An aspartate sat on a helix, one turn beyond a patch of valines, putting a negative charge right beside a greasy surface. That was the site we will follow on our target, an AbiV family abortive infection protein from Cnuibacter physcomitrellae. Every structure here was predicted, and every statement about binding was inferred from those models, with nothing measured.

Here was the target: MAELQQSQRVAFVVEADAAGSLLRDARYLISRMRYAVNDVHSVLAVGSIGVEKLLKLSLGAARLRDGSPWPQLSELKKVGHGVEALDQTVRAELEAGIVDATRPHQIRDALNELDADSTWPRMVAAFDNYGRSGRFHFLNWLADGPDSASSPFGEWQDLETHVAHERPELALAWRSADASDRAEARSTTNEIALRSLATWQAALYAGWRNGAFGDLAQQSSSAIKPE

And here was the starting binder, a nanobody: QVQLQESGGGLVQPGGSLRLSCAASGSGFELYTLGWYRQPPGKQREWVATISSGGTKIYADSVKGRFAISRDNAKNTVYLQMNDLKPEDTAVYYCNAILGKEESWGQGTQVTVSS

The predicted pose of the binder on its target:
């Protein structure tokens, strides 16, 4: 029988709680960003870990749904490196689970909202870079000299540039000589970013809640409910 | 390390209800993952339900929909509400608390479901 052992059951619920807590904290940190050059480090650290935990929990829950044991560490390493590829894998597992979902329309609606979000692909890429190499970017330069990797601020700056590029009024506010306009631009950019993370989390929550990742995730779904 | 004491077991007719309590002594109750296990007569101990420190709950298939685990951190107590009881629910029920490497068990309380 491919049931979890006691230690695995405890680990699952503890990790689900941790993922939910980290993602909530990441949205709070985004909402409070003032000086992106300094503030981005905590956003990326907390967010990348929260995203990775939720994705790995979702992947493992899907394996149990399909009658397989929880993935071993070596298997997780083979499946993907960093969260961008893992997000795509988990998306495929979510879609495969829709046929058995209790309310498949809730999942489809959440995925449609996520697919319309042009910011999330840049956000998951920034988290991916941070989790793989970017968190020690300048420590690596001190040790081995410069390389081609993007810095943590550079990745987030690319995200914010994209957000502004899509929104001419926001782009103008960022360039305004009026400090009040720039503060409003900061707040608007923060709101767009935190909503992007929440939209992604809501799609996984819809999958968990409705049984697309199997019974263990379904029972545990309250842990990852956004706000 | 916490010490656990179960109560609330007894004899009940099929379809009846019982509420088990497990009182913990010691500090840090709010940090523990808590669970209920049972050992039916002549069988191995089996898992019933788990509640994390954050309140996340999971249940064995045999009790899902009939049993409800809850915790009251102010009273250092974990509960198991058992509804629609069946003869196969007859067992000694144990509570359990886990934090890191620490694992504590109660002494158990007998639940007997018989007409």
């Amino acid at each position: 029988m491919a049931e979890l052992q006691q230690s695995q059951r405890v680990a699952f619920v503890v990790e689900a709680d941790a993922a939910g807590s980290l993602l909530r904290d990441a949205r709070y940190l985004i909402s409070r960003m003032r000086y992106a050059v300094n503030d981005v480090h905590s956003v990326l650290a907390v967010g990348s870990i929260g995203v990775e935990k939720l994705l790995k929990l979702s992947l493992g829950a899907a394996r149990l749904r399909d009658g397989s044991p929880w993935p071993q560490l070596s298997e997780l390493k083979k499946v993907g490196h960093g969260v961008e590829a893992l997000d795509q894998t988990v998306r495929a597992e979510l879609e495969a689970g829709i046929v058995d979902a209790t309310r498949p329309h809730q999942i489809r609606d959440a995925l449609n909202e996520l697919d319309a979000d042009s910011t999330w692909p840049r956000m998951v890429a920034a988290f991916d870079n941070y989790g793989r190499s970017g968190r020690f970017h300048f420590l690596n330069w001190l040790a081995d000299g410069p390389d081609s990797a993007s810095s943590p601020f550079g990745e987030w700056q690319d995200l914010e540039t994209h957000v502004a590029h899509e929104r001419p009024e926001l782009a103008l506010a960022w360039r305004s000589a009026d400090a009040s306009d720039r503060a409003e631009a900061r707040s608007t950019t923060n709101e767009i970013a935190l909503r992007s993370l929440a939209t992604w989390q809501a799609a996984l929550y819809a999958g968990w809640r409705n049984g697309a990742f199997g019974d263990l995730a379904q029972q545990s779904s309250s842990a990852i409910k956004p706000e | 390390q916490v010490q656990l004491q179960e109560s609330g077991g007894g004899l009940v007719q099929p379809g009846g209800s019982l509420r088990l309590s497990c009182a913990a002594s010691g500090s840090g109750f709010e940090l523990y993952t808590l669970g209920w296990y049972r050992q039916p007569p002549g069988k191995q101990r089996e898992w019933v339900a788990t509640i994390s420190s954050g309140g996340t709950k999971i249940y064995a298939d045999s009790v899902k929909g009939r049993f409800a685990i809850s915790r009251d951190n102010a009273k250092n107590t974990v509960y198991l509400q058992m509804n629609d009881l069946k003869p196969e629910d007859t067992a000694v029920y144990y509570c359990n608390a886990i934090l890191g490497k620490e694992e504590s068990w109660g002494q158990g309380t007998q639940v007997t479901v018989s007409s």

The nanobody's CDR2 loop met that aspartate, Asp17, and reached across to a second target helix around Gln219. In each round, a script made three changes to the parent, the best design so far.

## Round 1: Positions 58, 59 and 103

We began with Ile58→Val, Tyr59→Phe and Glu103→Asn in the binder. Ile58 lay against the target's Arg9, Val13, Leu216 and Gln219. Tyr59 touched Gln219 and made a backbone hydrogen bond to it, while Glu103 grazed Gln6.

The variant scored far below the parent and could not be placed reliably on the target. Perhaps the shorter valine failed to bridge the two helices, though any of the changes could have contributed.

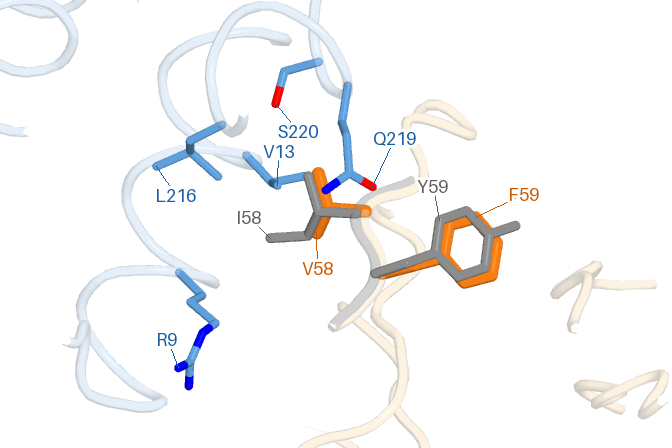
Ile58→Val and Tyr59→Phe, with old side chains in gray, new ones in orange, and target residues including Arg9, Val13 and Gln219 in blue. Throughout, dashed lines are the polar contacts of just the one model drawn; a bond that most other predictions lack is treated as absent in the text.

## Round 2: Positions 33, 54 and 56

Next came Thr33→Ser, Gly54→Lys and Thr56→Ser. Thr33 rested on the target's Val10. The Gly54 backbone and Thr56 both hydrogen-bonded to Asp17, and Thr56 also fitted against Val13, Ser220 and Ala223.

The calculation strongly disfavored this set, leaving no dependable pose. Serine keeps threonine's hydroxyl but lacks its methyl group, so lost packing was one plausible cause.

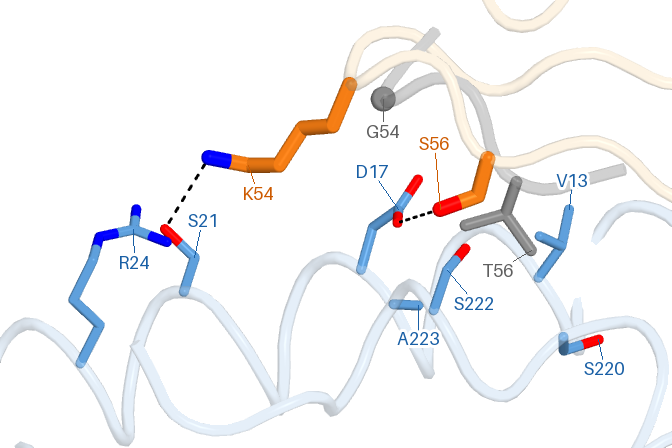
Thr56→Ser and Gly54→Lys beside target Val13, Asp17, Ser21 and Arg24.

## Round 3: Positions 53, 56 and 59

What about Ser53→Asp, Thr56→Ile and Tyr59→Phe? Ser53 only brushed the target's Asp17, Thr56 hydrogen-bonded to it, and Tyr59 met Gln219.

Together they were predicted to be highly deleterious, and the binder's position became uncertain. Isoleucine has no hydroxyl to offer Asp17, and a new carboxylate nearby may have repelled it.

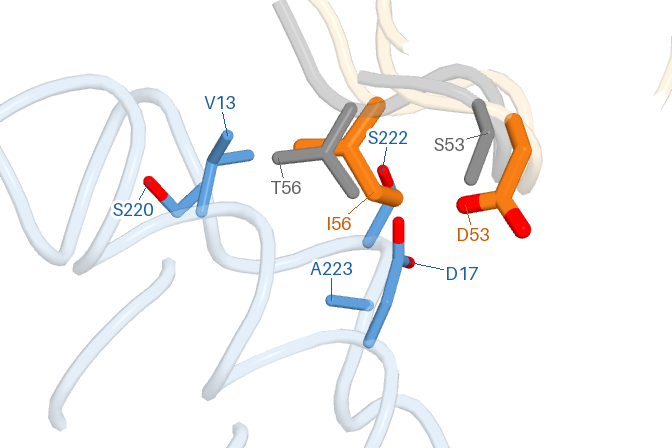
Thr56→Ile and Ser53→Asp with target Val13, Asp17 and Ser220.

## Round 4: Three aromatic rings

This round brought Gly54→Tyr, Thr56→Trp and Glu103→Tyr. The first two replaced hydrogen-bond partners of the target's Asp17, and the third a residue at the fringe of Gln6.

The result scored far below the parent. No convincing complex emerged, possibly because large rings crowded the loop where it approached the helix.

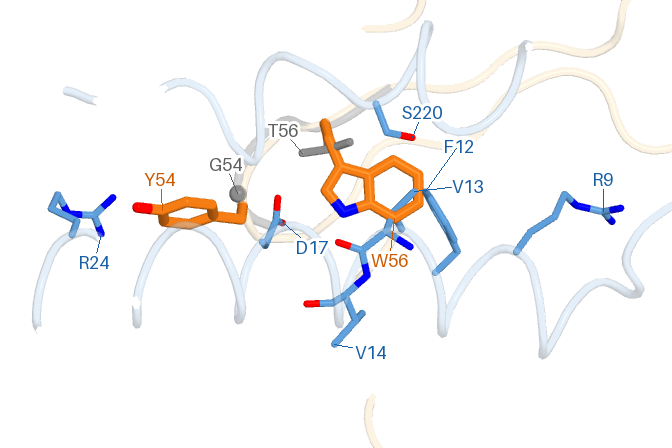
Thr56→Trp and Gly54→Tyr laid onto the parent's pose, near target Val13, Val14 and Asp17.

## Round 5: Positions 55, 96 and 98

Then came Gly55→Thr, Asn96→Ser and Ile98→Leu. Gly55 and Asn96 made glancing contact with the target's Asp17 and Gln6, respectively, while Ile98 leaned on Gln6 and Val10.

These changes were predicted to be neutral, and the parent stayed. Leu98 kept Val10 but let go of Gln6, and the binder's Tyr37 gained a hydrogen bond to target Arg9. Loss and gain may have balanced.

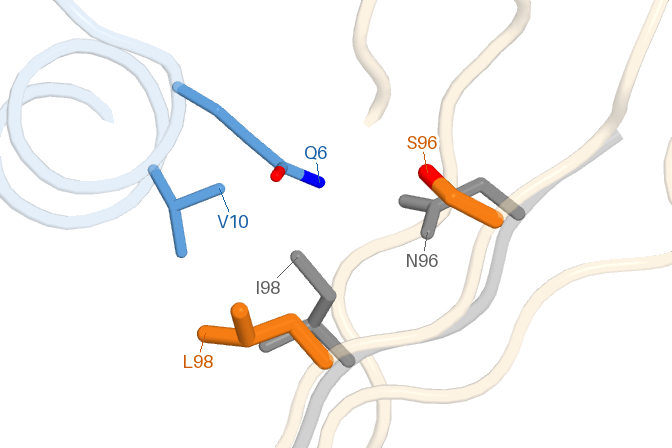
Ile98→Leu and Asn96→Ser with target Gln6 and Val10.

## Round 6: Positions 58, 98 and 103

The next set was Ile58→Asn, Ile98→Arg and Glu103→Pro. Ile58 spanned both target helices, Ile98 covered Gln6 and Val10, and Glu103 skimmed Gln6.

The combination was predicted to be severely damaging, with no trustworthy pose. Putting polar groups in place of two packed isoleucines probably cost hydrophobic contact, and proline may have distorted CDR3.

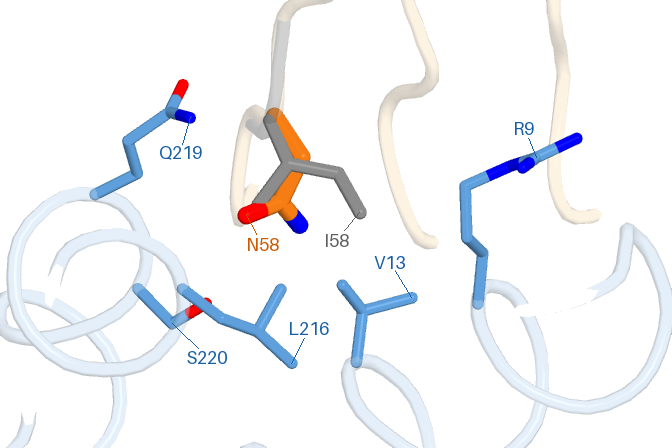
Ile58→Asn laid onto the parent's pose, among target Arg9, Val13, Leu216 and Gln219.

## Round 7: Positions 50, 53 and 98

Here we had Thr50→Val, Ser53→Ile and Ile98→Thr. Thr50 scarcely reached the target's Val13, Ser53 grazed Asp17, and Ile98 sat against Gln6 and Val10.

This variant was heavily disfavored by the calculation. Its contacts could not be read, but a smaller, more polar residue at 98 may have covered Val10 poorly.

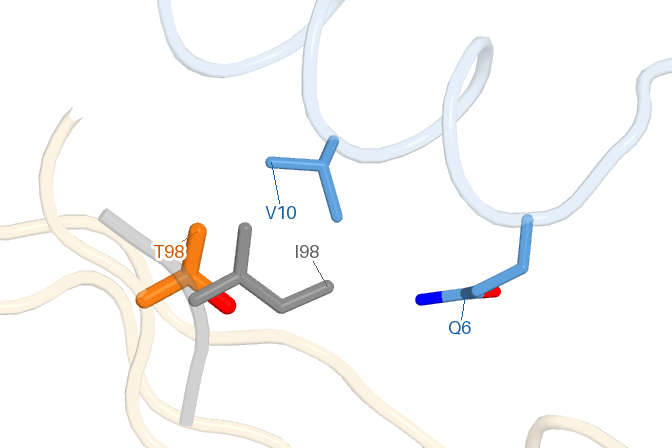
Ile98→Thr next to target Gln6 and Val10.

## Round 8: Around the aspartate

Ser52→Arg, Gly54→Tyr and Thr56→Ile each replaced a residue hydrogen-bonded to the target's Asp17. Ser52 and Thr56 also pressed against Val13.

The changes were predicted to diminish binding sharply, and no clear pose remained. Arginine can pair with aspartate, but the added bulk and missing small hydroxyl side chains likely outweighed any attraction.

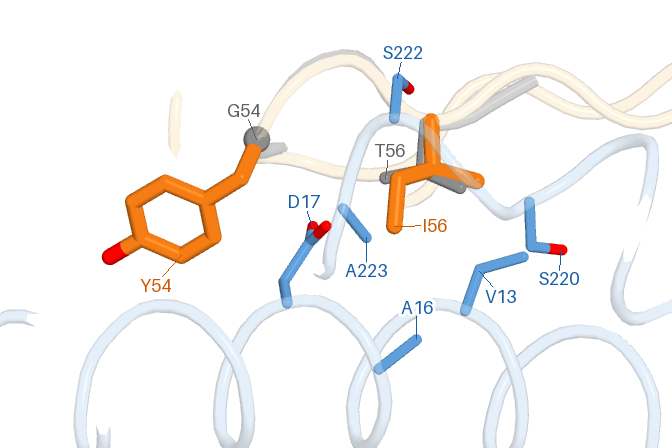
Gly54→Tyr and Thr56→Ile laid onto the parent's pose, by target Val13, Asp17 and Ser220.

## Round 9: Positions 53, 56 and 98

Ser53→Lys came with Thr56→Ile and Ile98→Val. Ser53 sat at the edge of the target's Asp17, Thr56 bonded to it, and Ile98 contacted Gln6 and Val10.

The design scored below the parent and lacked a reliable placement. The drop was smaller than in round 3, which shared Ile56. Perhaps lysine suited Asp17 better than aspartate had, although the third change also differed.

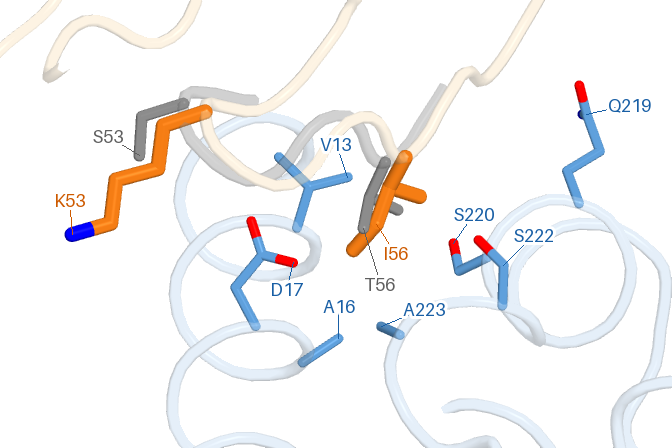
Thr56→Ile and Ser53→Lys near target Val13, Asp17 and Ser220.

## Round 10: Positions 50, 57 and 58

Now consider Thr50→Ile, Lys57→Thr and Ile58→Leu. Thr50 hardly touched the target's Val13, Lys57 skimmed Gln219 and Ser220, and Ile58 nestled among Arg9, Val13, Leu216 and Gln219.

This set was predicted to be beneficial and became the parent. Ile50 packed against Arg9, Val10 and Val13, while Leu58 and Thr57 kept their predecessors' contacts. Elsewhere, the binder's Glu103 gained a hydrogen bond to Gln6, and Tyr59 lost its packing with Gln219. Fuller coverage of the valine patch seemed the likeliest explanation.

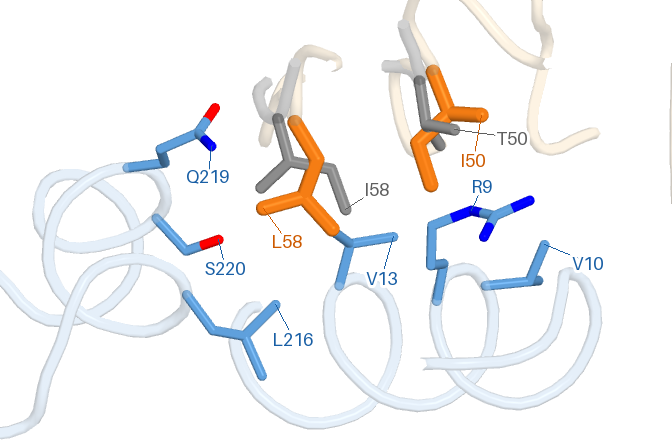
Ile58→Leu and Thr50→Ile with target Arg9, Val10, Val13 and Leu216.

## Round 11: Positions 50, 54 and 57

That parent received Ile50→Val, Gly54→Asn and Thr57→Ile. Ile50 covered the target's Arg9, Val10 and Val13, Gly54 bonded to Asp17 through its backbone, and Thr57 brushed Gln219 and Ser220.

The calculation strongly disfavored the result, and the pose was unresolved. Valine at 50 had now appeared in two losing sets, suggesting, without proving, that it was too short.

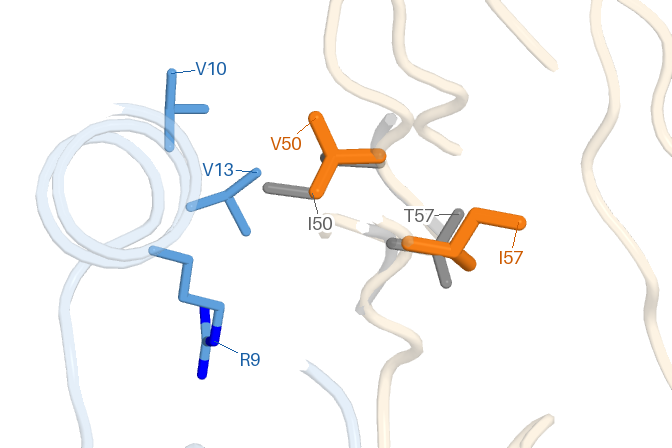
Ile50→Val and Thr57→Ile, shown with target Arg9, Val10 and Val13.

## Round 12: Positions 33, 55 and 59

Next were Thr33→Val, Gly55→Asp and Tyr59→His. Thr33 lay on the target's Val10, Gly55 grazed Asp17, and Tyr59 held Gln219 by a backbone hydrogen bond.

The variant scored above the parent, and all three changes were carried forward. Val33 still met Val10, His59 kept the backbone bond, and Asp55 had no lasting target contact. The binder's Lys64 added packing against Asp215. Trading a hydroxyl for a methyl beside Val10 plausibly helped, though that change was never tested alone.

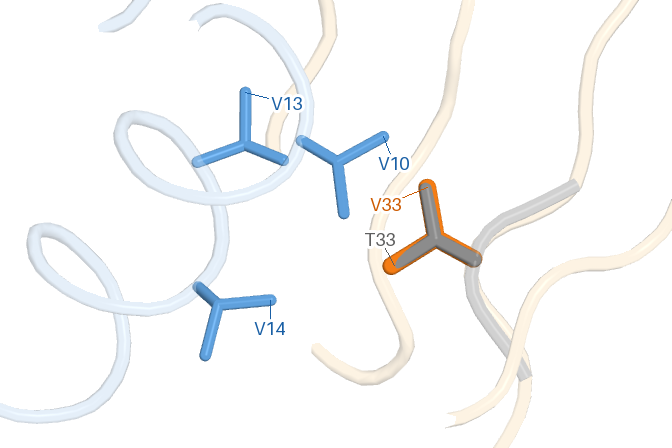
Thr33→Val beside target Val10, Val13 and Val14.

## Round 13: Positions 50, 58 and 98

Then we had Ile50→Arg, Leu58→Thr and Ile98→Val. In this parent, Ile50 touched the target's Arg9 and Val13, Leu58 bridged the helices, and Ile98 rested on Gln6.

These were predicted to be very damaging, and no credible pose was found. Arginine may have been repelled by Arg9, while the shorter residues probably gave up packing.

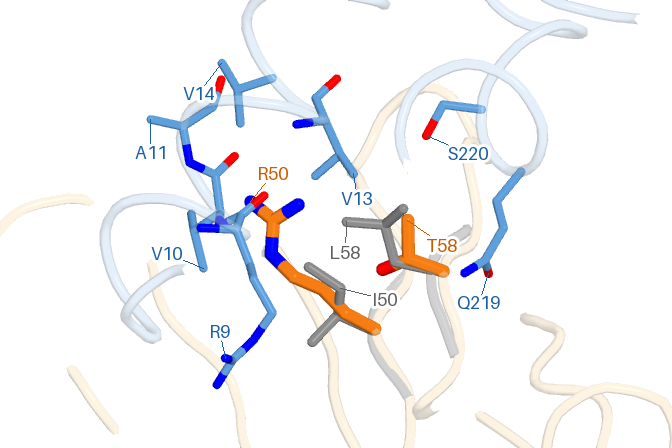
Leu58→Thr and Ile50→Arg laid onto the parent's pose, near target Arg9, Val10, Val13 and Gln219.

## Round 14: Positions 52, 53 and 58

Ser52→Asp, Ser53→Thr and Leu58→Asn followed. Ser52 touched the target's Val13 and hydrogen-bonded to Asp17, which Ser53 only brushed. Leu58 contacted Arg9, Val13, Leu216 and Gln219.

Here the design scored far below the parent, without a settled placement. Likely causes were one carboxylate facing another and a polar amide against Val13 and Leu216.

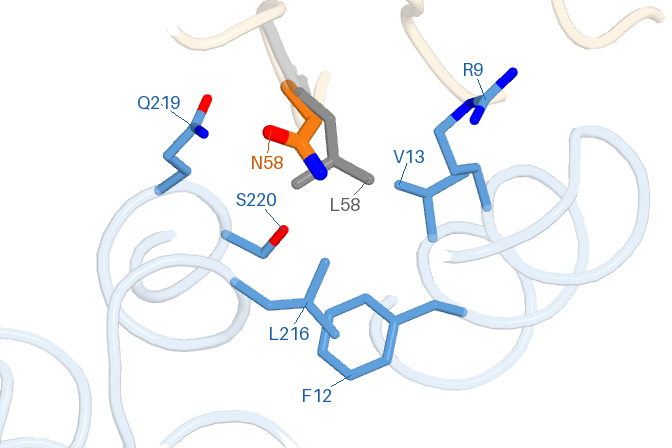
Leu58→Asn laid onto the parent's pose, among target Arg9, Val13, Leu216 and Gln219.

## Round 15: Positions 31, 54 and 57

How about Leu31→Lys, Gly54→Lys and Thr57→Ser? Leu31 had no consistent target contact, Gly54 made its backbone bond to Asp17, and Thr57 skimmed Gln219 and Ser220.

The trio was predicted to boost binding and was kept. Lys54 traded the backbone bond for packing against Asp17 and a hydrogen bond to target Ser21, despite the positive Arg24 nearby. Lys31 and Ser57 added no contacts, so the longer reach of Lys54 may explain the gain. The same lysine appeared in round 2, which suggests that the serines, or the different parent, accounted for that loss.

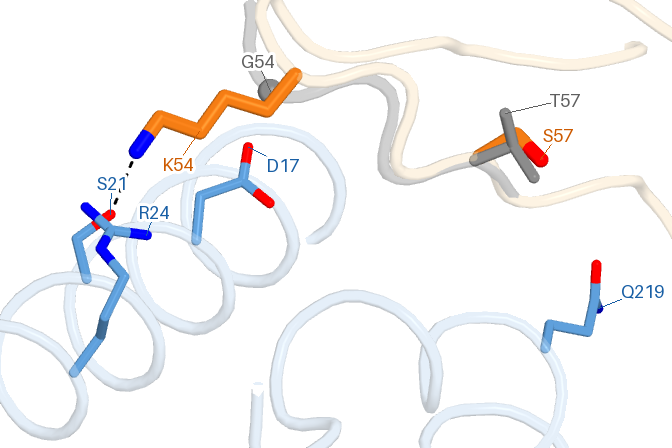
Gly54→Lys and Thr57→Ser with target Asp17, Ser21, Arg24 and Gln219.

## Round 16: Positions 56, 57 and 103

This round combined Thr56→Asn, Ser57→Arg and Glu103→Tyr. Thr56 bonded to the target's Asp17 and lay against Val13, Ser220 and Ala223. Ser57 grazed Gln219 and Ser220, and Glu103 hydrogen-bonded to Gln6.

The set was predicted to be deleterious and was dropped. Asn56 kept threonine's contacts and added hydrogen bonds to Ser220 and the Val13 backbone, while Arg57 stayed peripheral. But Tyr103 and Ile98 lost their hold on Gln6, although the binder's Tyr37 gained packing there. Those losses may have outweighed the new bonds.

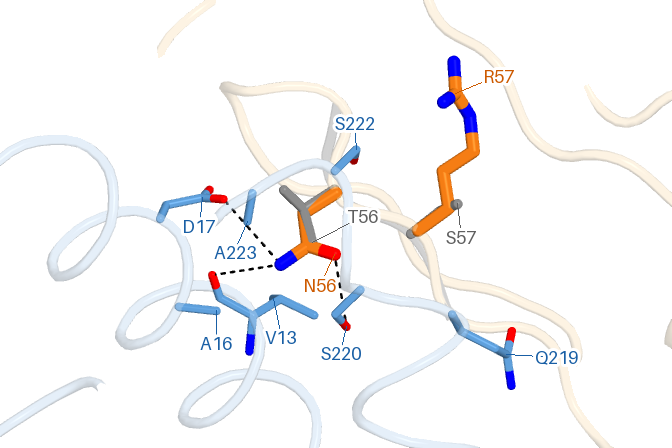
Thr56→Asn and Ser57→Arg near target Val13, Asp17, Gln219 and Ser220.

## What the predictions favored

The best design came from round 15. It carried the changes from rounds 10, 12 and 15, scored far above the start, and had a confidently predicted interface.

This was its sequence: QVQLQESGGGLVQPGGSLRLSCAASGSGFEKYVLGWYRQPPGKQREWVAIISSKDTSLHADSVKGRFAISRDNAKNTVYLQMNDLKPEDTAVYYCNAILGKEESWGQGTQVTVSS

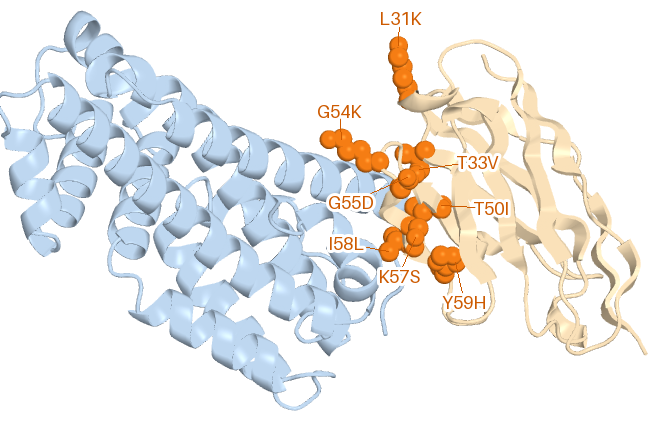
The whole final complex, with the target in pale blue, the binder in pale orange, and side chains that differ from the start as orange spheres.

So what did this target want? Changes always came in threes, so lessons about single positions remain inferences. The predictions favored aliphatic side chains over the target's Val10, Val13 and Leu216, supplied by the binder's Val33, Ile50 and Leu58. Around target Asp17 they favored the small hydroxyl residues Ser52 and Thr56, with Lys54 reaching toward Ser21.

At the edges, the binder's Tyr37, Ile98 and Glu103 held Gln6, Trp47 lay against Arg9, and Lys64 formed a salt bridge with Asp215. Position 59 bonded to Gln219 through its backbone, as either tyrosine or histidine.

The calculation disfavored sets with shorter or polar residues at 58, valine or arginine at 50, a charge at 52, or any of the tested replacements for Thr56. In short, the predictions favored covering the greasy patch snugly while preserving the hydroxyls that met the aspartate.